# Editing a strand-pairing minibinder against a GspE fragment

This site poses a mixed chemical problem. The target offers the backbone of a strand, which a binder can extend with a strand of its own. Around that strand lie leucines, valines and a tyrosine that call for nonpolar partners, while the rim carries arginines and an aspartate that call for opposite charge. A binder has to satisfy both kinds of surface without putting the wrong one in the wrong place.

The target is general secretion pathway protein E (GspE) from Betaproteobacteria, possibly just one domain of it. GspE is the ATPase that powers type II secretion in bacteria.

Target sequence: MLATLHTNDAASAVTRLTDMGVEPYLLASSLLGVLAQRLVRQLCPACKAPREEEGRTLYHPVGCEKCGHSGYTGRRGVYELLVVDDAIRTQIHDNAPDSEILRAGRANGMRTLRDDAERWLAAGNTSPEEVMRVTGGH

The binder is a 68-residue minibinder, and the first working design is this one.

Starting binder sequence: QSLREFLFDMAPEFIKEAKKEKEYEIDKYGNRVYTLKKGKYTFIIFMKPGEENPHEYDESIAAIILNQ

Modelled complex:
């Protein structure tokens, strides 16, 4: 089995839209960007615990009555934005594979989901475990 | 406001708004696909249901299209 979930890298939107019948030349002329979102669990503020790791303080789940012993309450978004520039526009027009579109985006400064998650890690709002679960290390 | 700033300011609200829509398509991977029109923009939003909580959408893609 291959995972039927391929799904939420930003480049896959182009293929999905063409599969739905949007012509590549129309996408190339009108698509501004693609935002991929994942949700990370937010650490329970009542019981999260600090730990020193590689020169910084990160927080980890513990579990208490306020969070139902899970260590987490609520979720927050992490994002990866592909901005369509001239190179990507040409790739879309020419039906380039998703991997080429993604590579072009990263070469032009696209921040990964893992990079965006750093703001929540640094603030102590989520855990390294949760970021790894959601992003897979990218 | 740059496109990046626009999307970071607006993306959670567009995804939340899509969850309230009654009409959607299903793509070949089982994602719900919503179309939202906001001014000069069209948002096409793909939502993958969560494994543990199928009514929560853990993974989403929003394609942002100028003019429709």
């Amino acid at each position: 089995m291959l995972a039927t979930l391929h799904t939420n890298d930003a480049a896959s939107a182009v293929t999905r839209l063409t599969d739905m019948g949007v012509e590549p030349y129309l996408l190339a002329s009108s698509l501004l960007g693609v935002l991929a979102q994942r949700l990370v669990r937010q650490l329970c503020p009542a019981c999260k615990a600090p730990r020193e790791e590689e020169g910084r303080t990160l927080y980890h789940p513990v579990g208490c009555e306020k969070c139902g012993h899970s260590g987490y309450t609520g979720r927050r978004g992490v994002y990866e934005l592909l901005v369509v520039d001239d190179a990507i526009r040409t790739q879309i027009h020419d039906n380039a594979p998703d991997s080429e579109i993604l590579r072009a985006g990263r070469a032009n400064g696209m921040r990964t989901l893992r990079d965006d998650a750093e703001r929540w890690l640094a603030a102590g709002n989520t855990s390294p475990e949760e970021v790894m679960r959601v992003t897979g290390g990218h | 406001q740059s496109l990046r700033e626009f999307l970071f300011d607006m993306a959670p609200e567009f995804i939340k708004e899509a969850k309230k829509e009654k009409e959607y398509e299903i793509d070949k991977y089982g994602n719900r696909v919503y179309t939202l029109k906001k001014g000069k923009y069209t948002f096409i939003i793909f939502m993958k249901p969560g494994e543990e909580n199928p009514h929560e959408y853990d993974e989403s893609i929003a394609a942002i299209i100028l003019n429709q």

In the starting model, the binder's last strand, roughly Ser60 to Leu66, pairs with the target strand from Leu32 to Leu39. The binder's first helix lays Leu7, Phe8 and Ala11 on target Leu81, Tyr79 and Leu35. Binder Phe46 covers target Arg16, Leu17 and Met20, and binder Glu56 and Asp58 form salt bridges with target Arg75.

Every structure and every binding outcome below is a model's prediction, so experiments could tell a different story. Each mutant is compared with the working design of the moment, which changes only when I say so.

## I61V

Now, when it comes to I61V, predicted binding to the target stays where it was. Position 61 is in the binder's last strand, where Ile61 sits against target Asn8. Val61 keeps that contact and also touches target Ala36. The likely reason for the tie is that valine is only slightly smaller than isoleucine and just as nonpolar. The working design keeps Ile61.

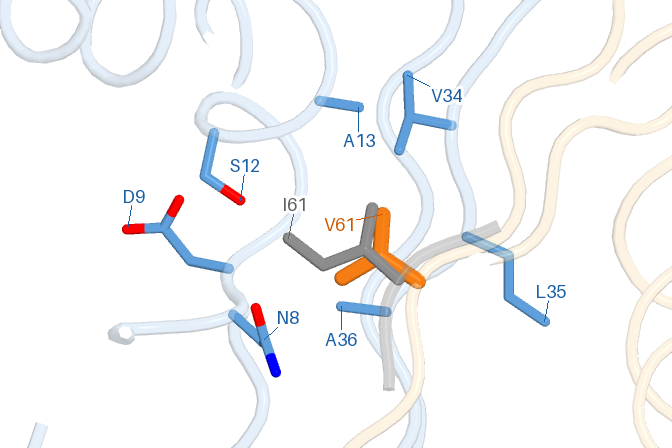
Close-up of I61V, with the old side chain in gray, the new one in orange and target residues, including Asn8, Val34 and Ala36, in blue. The close-ups each come from a single predicted structure, whose polar contacts are dashed; only those that persist from model to model count as bonds in the text.

## I61K

Our calculations indicate that I61K disfavors complex formation with the target. Lys61 no longer rests on target Asn8; what it has instead is a backbone hydrogen bond with target Gln37. The strand pairing rearranges around it. Binder Ser60 and Ala62 lose their backbone bonds to Gln37 and Leu35, and Ile64 loses the one to Leu32, while Ala63 and Ile65 pick up bonds to Leu35, Leu32 and Gly33. Since valine is tolerated here, the trouble probably lies in lysine's charge and length. Ile61 stays.

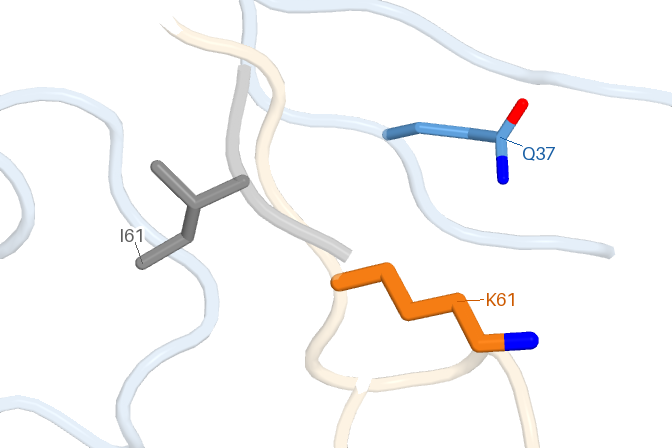
Close-up of I61K, with the old binder laid onto the new pose and target Gln37 drawn.

## I64E

I64E weakens predicted binding, and by a large margin. Ile64 is further along the same strand, and its backbone bonds with target Leu32 and Gly33. Glu64 keeps both of those bonds, and its side chain rests on Leu32, so the strand pairing at this residue is not what fails. A plausible reason is polarity: a negatively charged side chain is a poor partner for leucine. The edit is dropped.

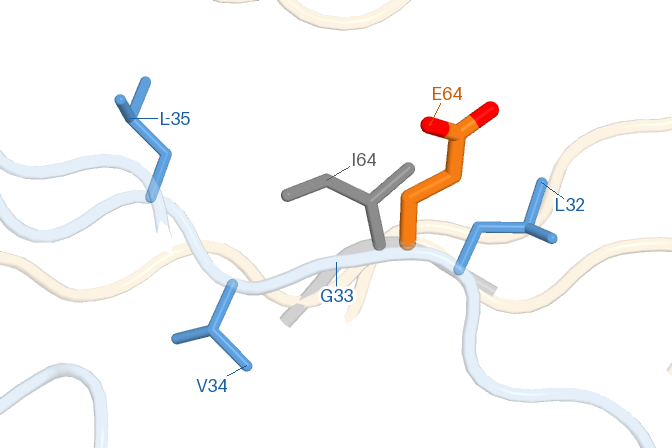
Close-up of I64E, with target Leu32, Gly33, Val34 and Leu35 drawn.

## Y29L

Predicted binding to the target after Y29L: unchanged, tentatively. Tyr29 is in a binder loop and only grazes target Thr4 and His6. Leu29 makes a similarly light touch on target Arg16 instead. The neighboring Lys28 loses its salt bridge with target Asp19, yet the prediction does not move. With so little contact before or after, position 29 probably has little to lose here. Tyr29 stays.

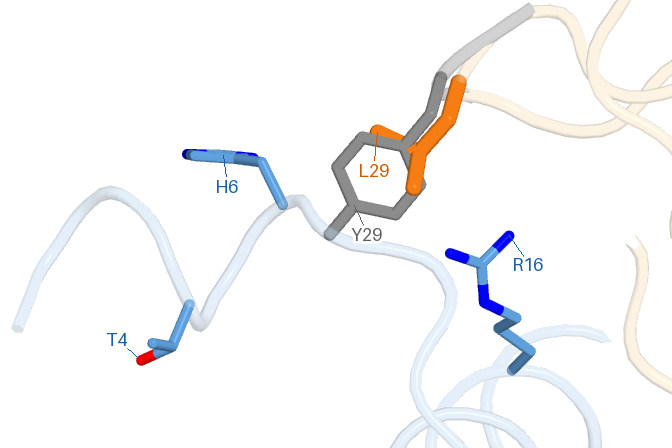
Close-up of Y29L, with target Thr4, His6 and Arg16 drawn.

## R4V

Now, when it comes to R4V, the model again sees binding hold level. Arg4, in the first helix, lies on target Leu81. Val4 reaches target Leu32 and Val83 instead. Nearby, Phe8 trades target Tyr79 for Gly33 and Val34, Leu7 lets go of Leu81, and Ile61 gains contact with Arg16. Valine is nonpolar and suits leucine and valine neighbors, which may make up for what the helix gives away. Arg4 remains in the working design.

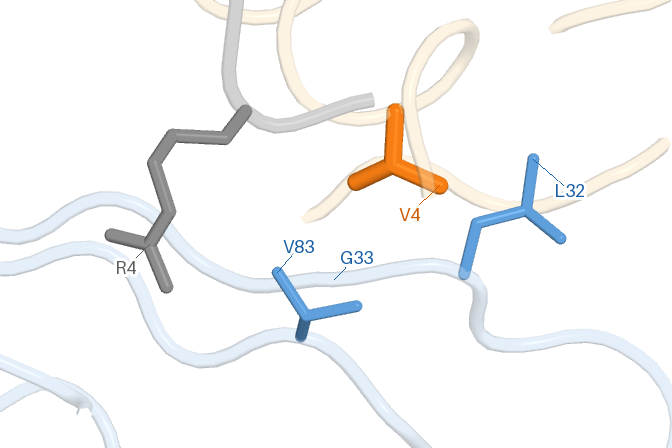
Close-up of R4V, with the old binder laid onto the new pose and target Leu32, Gly33 and Val83 drawn.

## E51A

Our calculations indicate that E51A is neutral toward complex formation with the target. Glu51 is in a binder loop and has no steady contact with the target, and neither does Ala51. Removing a charge that meets nothing would be expected to change little, and that is what the model shows. Glu51 stays.

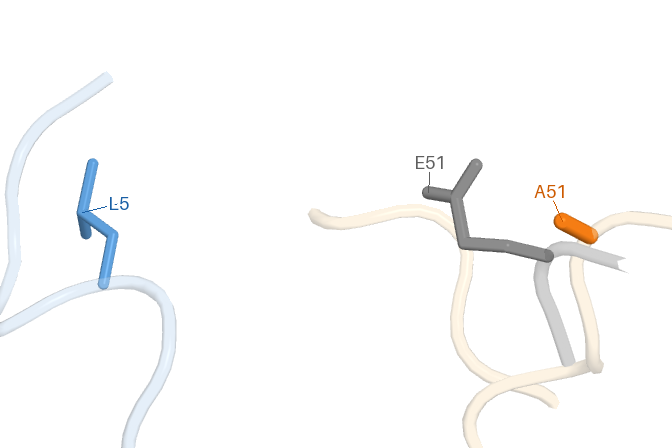
Close-up of E51A, with target Leu5 drawn.

## Y57D

Y57D has no effect on predicted binding. Tyr57, in the loop leading into the last strand, just brushes target Leu39. Asp57 forms a salt bridge with target Arg133, a sensible pairing of opposite charges. It still brings no predicted gain, and the contacts don't say why. Tyr57 is kept.

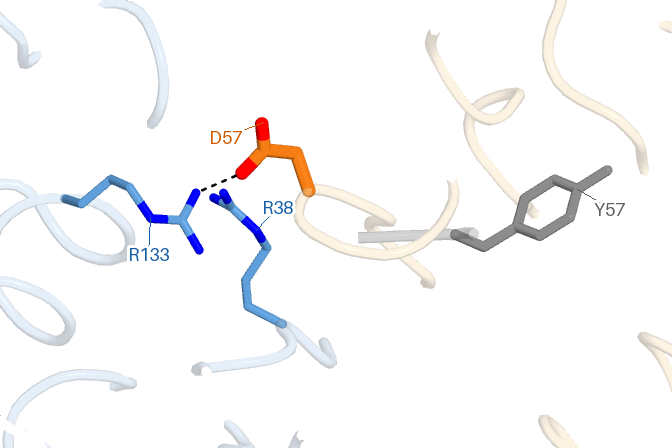
Close-up of Y57D, with the old binder laid onto the new pose and target Arg38 and Arg133 drawn.

## I64V

Predicted binding to the target after I64V: improved, tentatively. This is the position where glutamate was tried. Val64 makes the same backbone hydrogen bonds with target Leu32 and Gly33 as Ile64 did, so the listed contacts don't explain the gain. Valine is a little smaller and still nonpolar, and a slightly easier fit is one possible reason. I64V is carried forward, and the working design now has Val64.

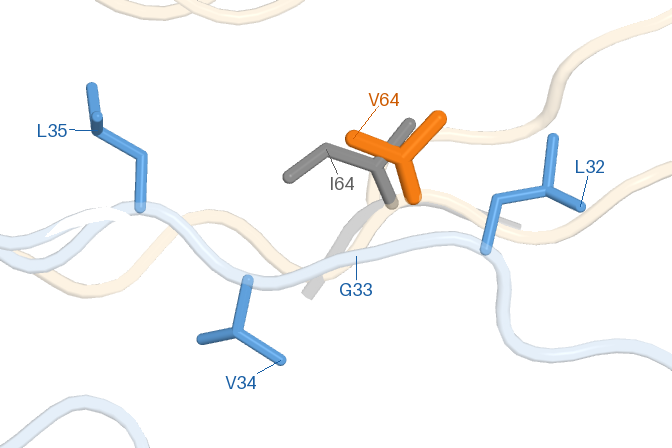
Close-up of I64V, with target Leu32, Gly33, Val34 and Leu35 drawn.

## K48R

Now, when it comes to K48R, predicted binding is no different from that of the new working design. Lys48, near the end of the binder's third strand, only skims target Asn8. Arg48 settles against target His6, but binder Asp58 loses its salt bridge with target Arg75. The charge at position 48 is unchanged, and the new contact may simply offset the lost one. Lys48 stays.

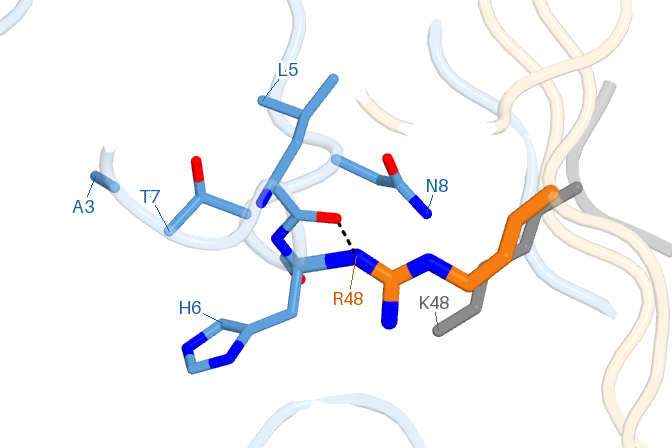
Close-up of K48R, with target residues including His6 and Asn8 drawn.

## P12K

Our calculations indicate that P12K favors complex formation with the target. Pro12, in the first helix, touches target Leu35 and Tyr79; Lys12 keeps only Tyr79. The whole binder shifts, though. The Arg4 side chain now hydrogen-bonds to the backbone of target Leu81 and Asn108, and Leu7 reaches Leu32. In exchange, Leu3 leaves Leu32, Ile15 leaves Gln37, and Lys28 loses its salt bridge with Asp19. The new polar bonds from Arg4 may be part of the gain, but with so much moving at once that is only a guess. P12K is carried forward, so the working design now has Lys12 and Val64.

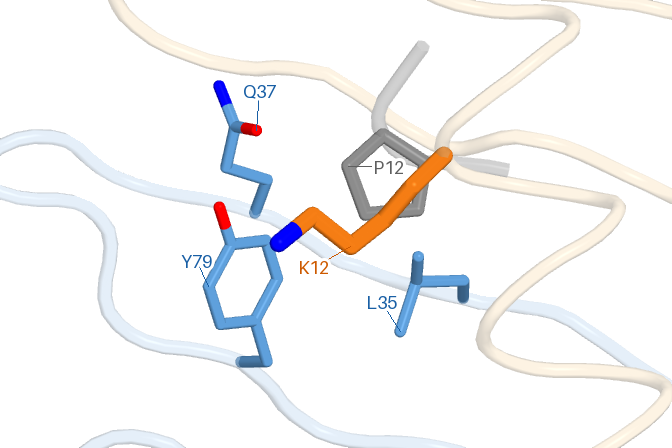
Close-up of P12K, with target Leu35, Gln37 and Tyr79 drawn.

## I65K

I65K has no effect on predicted binding. In the working design, Ile65 rests on target Leu32 and its backbone bonds with Leu32 and Gly33. Lys65 loses all of that and lies against Ser30 and Leu31. Arg4 also loses its bonds to the backbone of Leu81 and Asn108, and Tyr29 leaves Arg16. On the other side of the ledger, Lys28 regains its salt bridge with Asp19, binder Glu52 forms one with target Arg41, and Ile15 returns to Gln37. The new charge pairs may balance the losses. Ile65 stays.

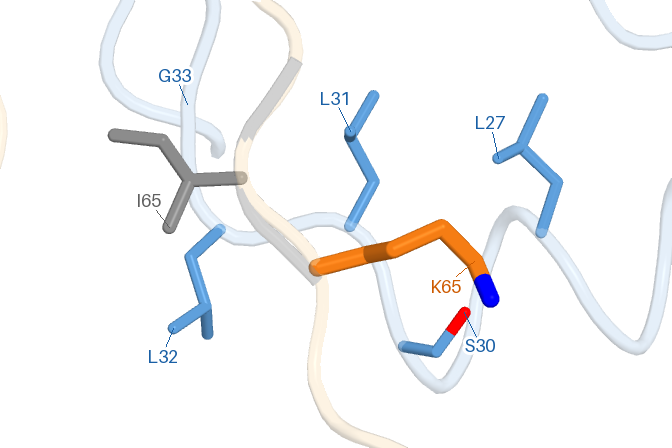
Close-up of I65K, with target Leu27, Ser30, Leu31, Leu32 and Gly33 drawn.

## E59Q

Predicted binding to the target after E59Q: unchanged, tentatively. Glu59, just before the last strand, has a salt bridge with target Arg75 and a backbone hydrogen bond to Arg38. Gln59 has no charge, so the salt bridge goes, and the side chain lies against Asn8 and Arg38. Elsewhere, Arg4 loses its bond to Leu81, Tyr29 leaves Arg16 and Asn31 loses its bond to Asn8, while Lys28 pairs with Asp19, Val33 meets Met20 and Ile15 meets Gln37. Binder Glu56 and Asp58 also pair with Arg75, which may be why one acid can be spared. Glu59 stays.

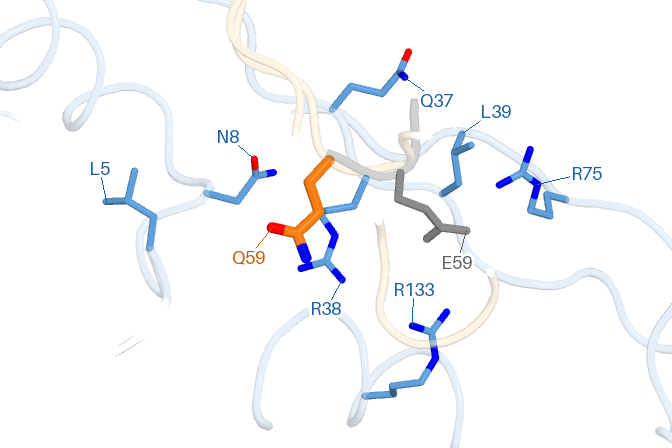
Close-up of E59Q, with target residues including Asn8, Arg38 and Arg75 drawn.

## K12F

Now, when it comes to K12F, the prediction is another tie with the working design. Phe12 rests on target Tyr79, just as Lys12 does, and binder Tyr29 gains contact with His6. An aromatic ring is a natural neighbor for tyrosine, but lysine's long carbon chain seems to serve equally well. Lys12 stays.

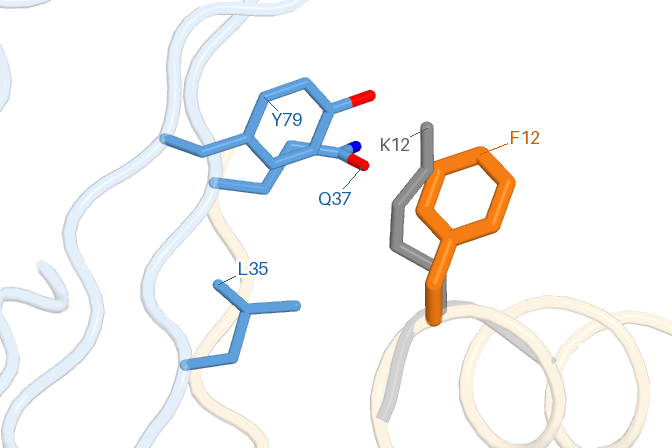
Close-up of K12F, with target Leu35, Gln37 and Tyr79 drawn.

## K28R

Our calculations indicate that K28R is neutral toward complex formation with the target. Lys28 sits in a loop and makes only a passing contact with target Asp19. Arg28 does the same with the same positive charge, which probably accounts for the tie. Lys28 stays.

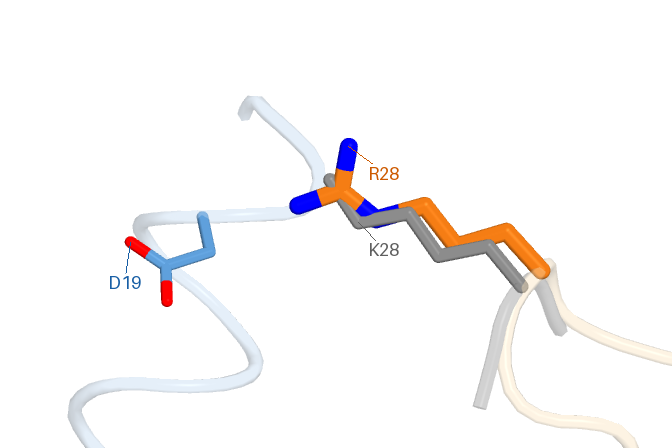
Close-up of K28R, with target Asp19 drawn.

## V64P

V64P weakens predicted binding, again by a large margin. Val64 lies against target Leu17 and Val34. Pro64 loses both and merely grazes Arg111 and Asp116, as the binder moves to a different position. Arg4, Ala11 and Lys12 lose their contacts with Leu81, Leu35 and Tyr79, and Lys48 ends up near the like-charged Arg38. Lys28 pairing with Asp19 and Phe46 touching Ala13 do not make up for it. Proline has no backbone N-H to offer, so it is likely a poor fit for a strand that pairs with another. Val64 stays.

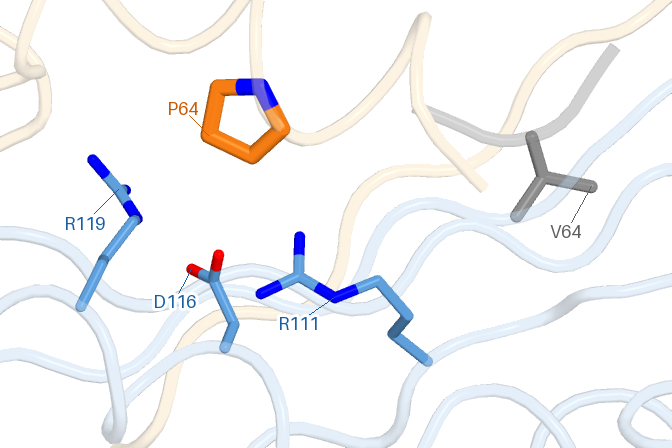
Close-up of V64P, with the old binder laid onto the new pose and target Arg111, Asp116 and Arg119 drawn.

## L66D

Predicted binding to the target after L66D: unchanged, tentatively. Leu66, near the end of the last strand, covers target Ser30 and Leu31. Asp66 rests on Leu32 and makes a backbone hydrogen bond with Ser30. Asp58 and Glu59 gain bonds to Leu39 and Asn8, and Ile15 meets Gln37, while Arg4 loses its bond to Leu81, Tyr29 leaves Arg16 and Asn31 loses Asn8. Aspartate is a weak match for leucine, so the added hydrogen bonds may be what keeps things level. Leu66 stays.

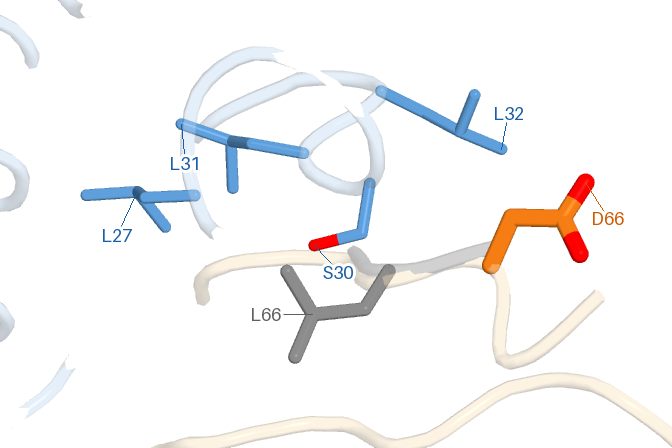
Close-up of L66D, with target Leu27, Ser30, Leu31 and Leu32 drawn.

## The overall best design

The best design is the start plus I64V + P12K, and it is predicted to bind far better than the start.

Final binder sequence: QSLREFLFDMAKEFIKEAKKEKEYEIDKYGNRVYTLKKGKYTFIIFMKPGEENPHEYDESIAAVILNQ

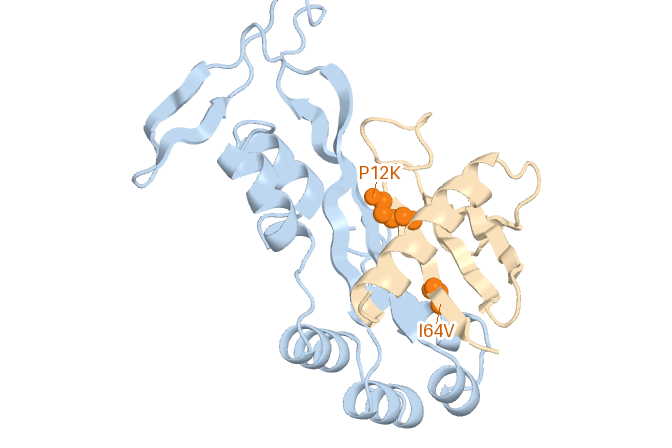
The whole final complex, with the target in pale blue, the binder in pale orange and the side chains that differ from the start shown as orange spheres.

## What this target wants from a binder

The predictions favor a binder strand that pairs with target Leu32 to Gln37 and keeps nonpolar side chains at its center. Position 64 is the most sensitive one tested. Valine does best there, isoleucine is next, and glutamate and proline are both heavily penalized. Position 61 accepts isoleucine or valine but not lysine. Toward the strand's end the rules loosen: lysine at 65 and aspartate at 66 are both tolerated, each with contacts rearranging elsewhere.

On the first helix, position 12 wants a side chain that can lie on target Tyr79. Lysine is predicted to beat proline, and phenylalanine matches lysine. Arg4 bonds to the backbone of Leu81 and Asn108 in the best model, but valine did no harm there in the starting design, so its importance is unsettled. Leu7, Phe8 and Ala11 supply nonpolar cover for Leu32, Leu35, Tyr79 and Val83, and Phe46 does the same for Leu17 and Met20; none of these was tested by an edit.

At the rim, acids at 56, 58 and 59 suit target Arg75, though glutamine at 59 costs nothing in the model. A new salt bridge is not a reliable gain either, as Y57D shows. What the predictions most clearly advise against is a charge at 61 or a negative charge at 64, and proline in the middle of the pairing strand.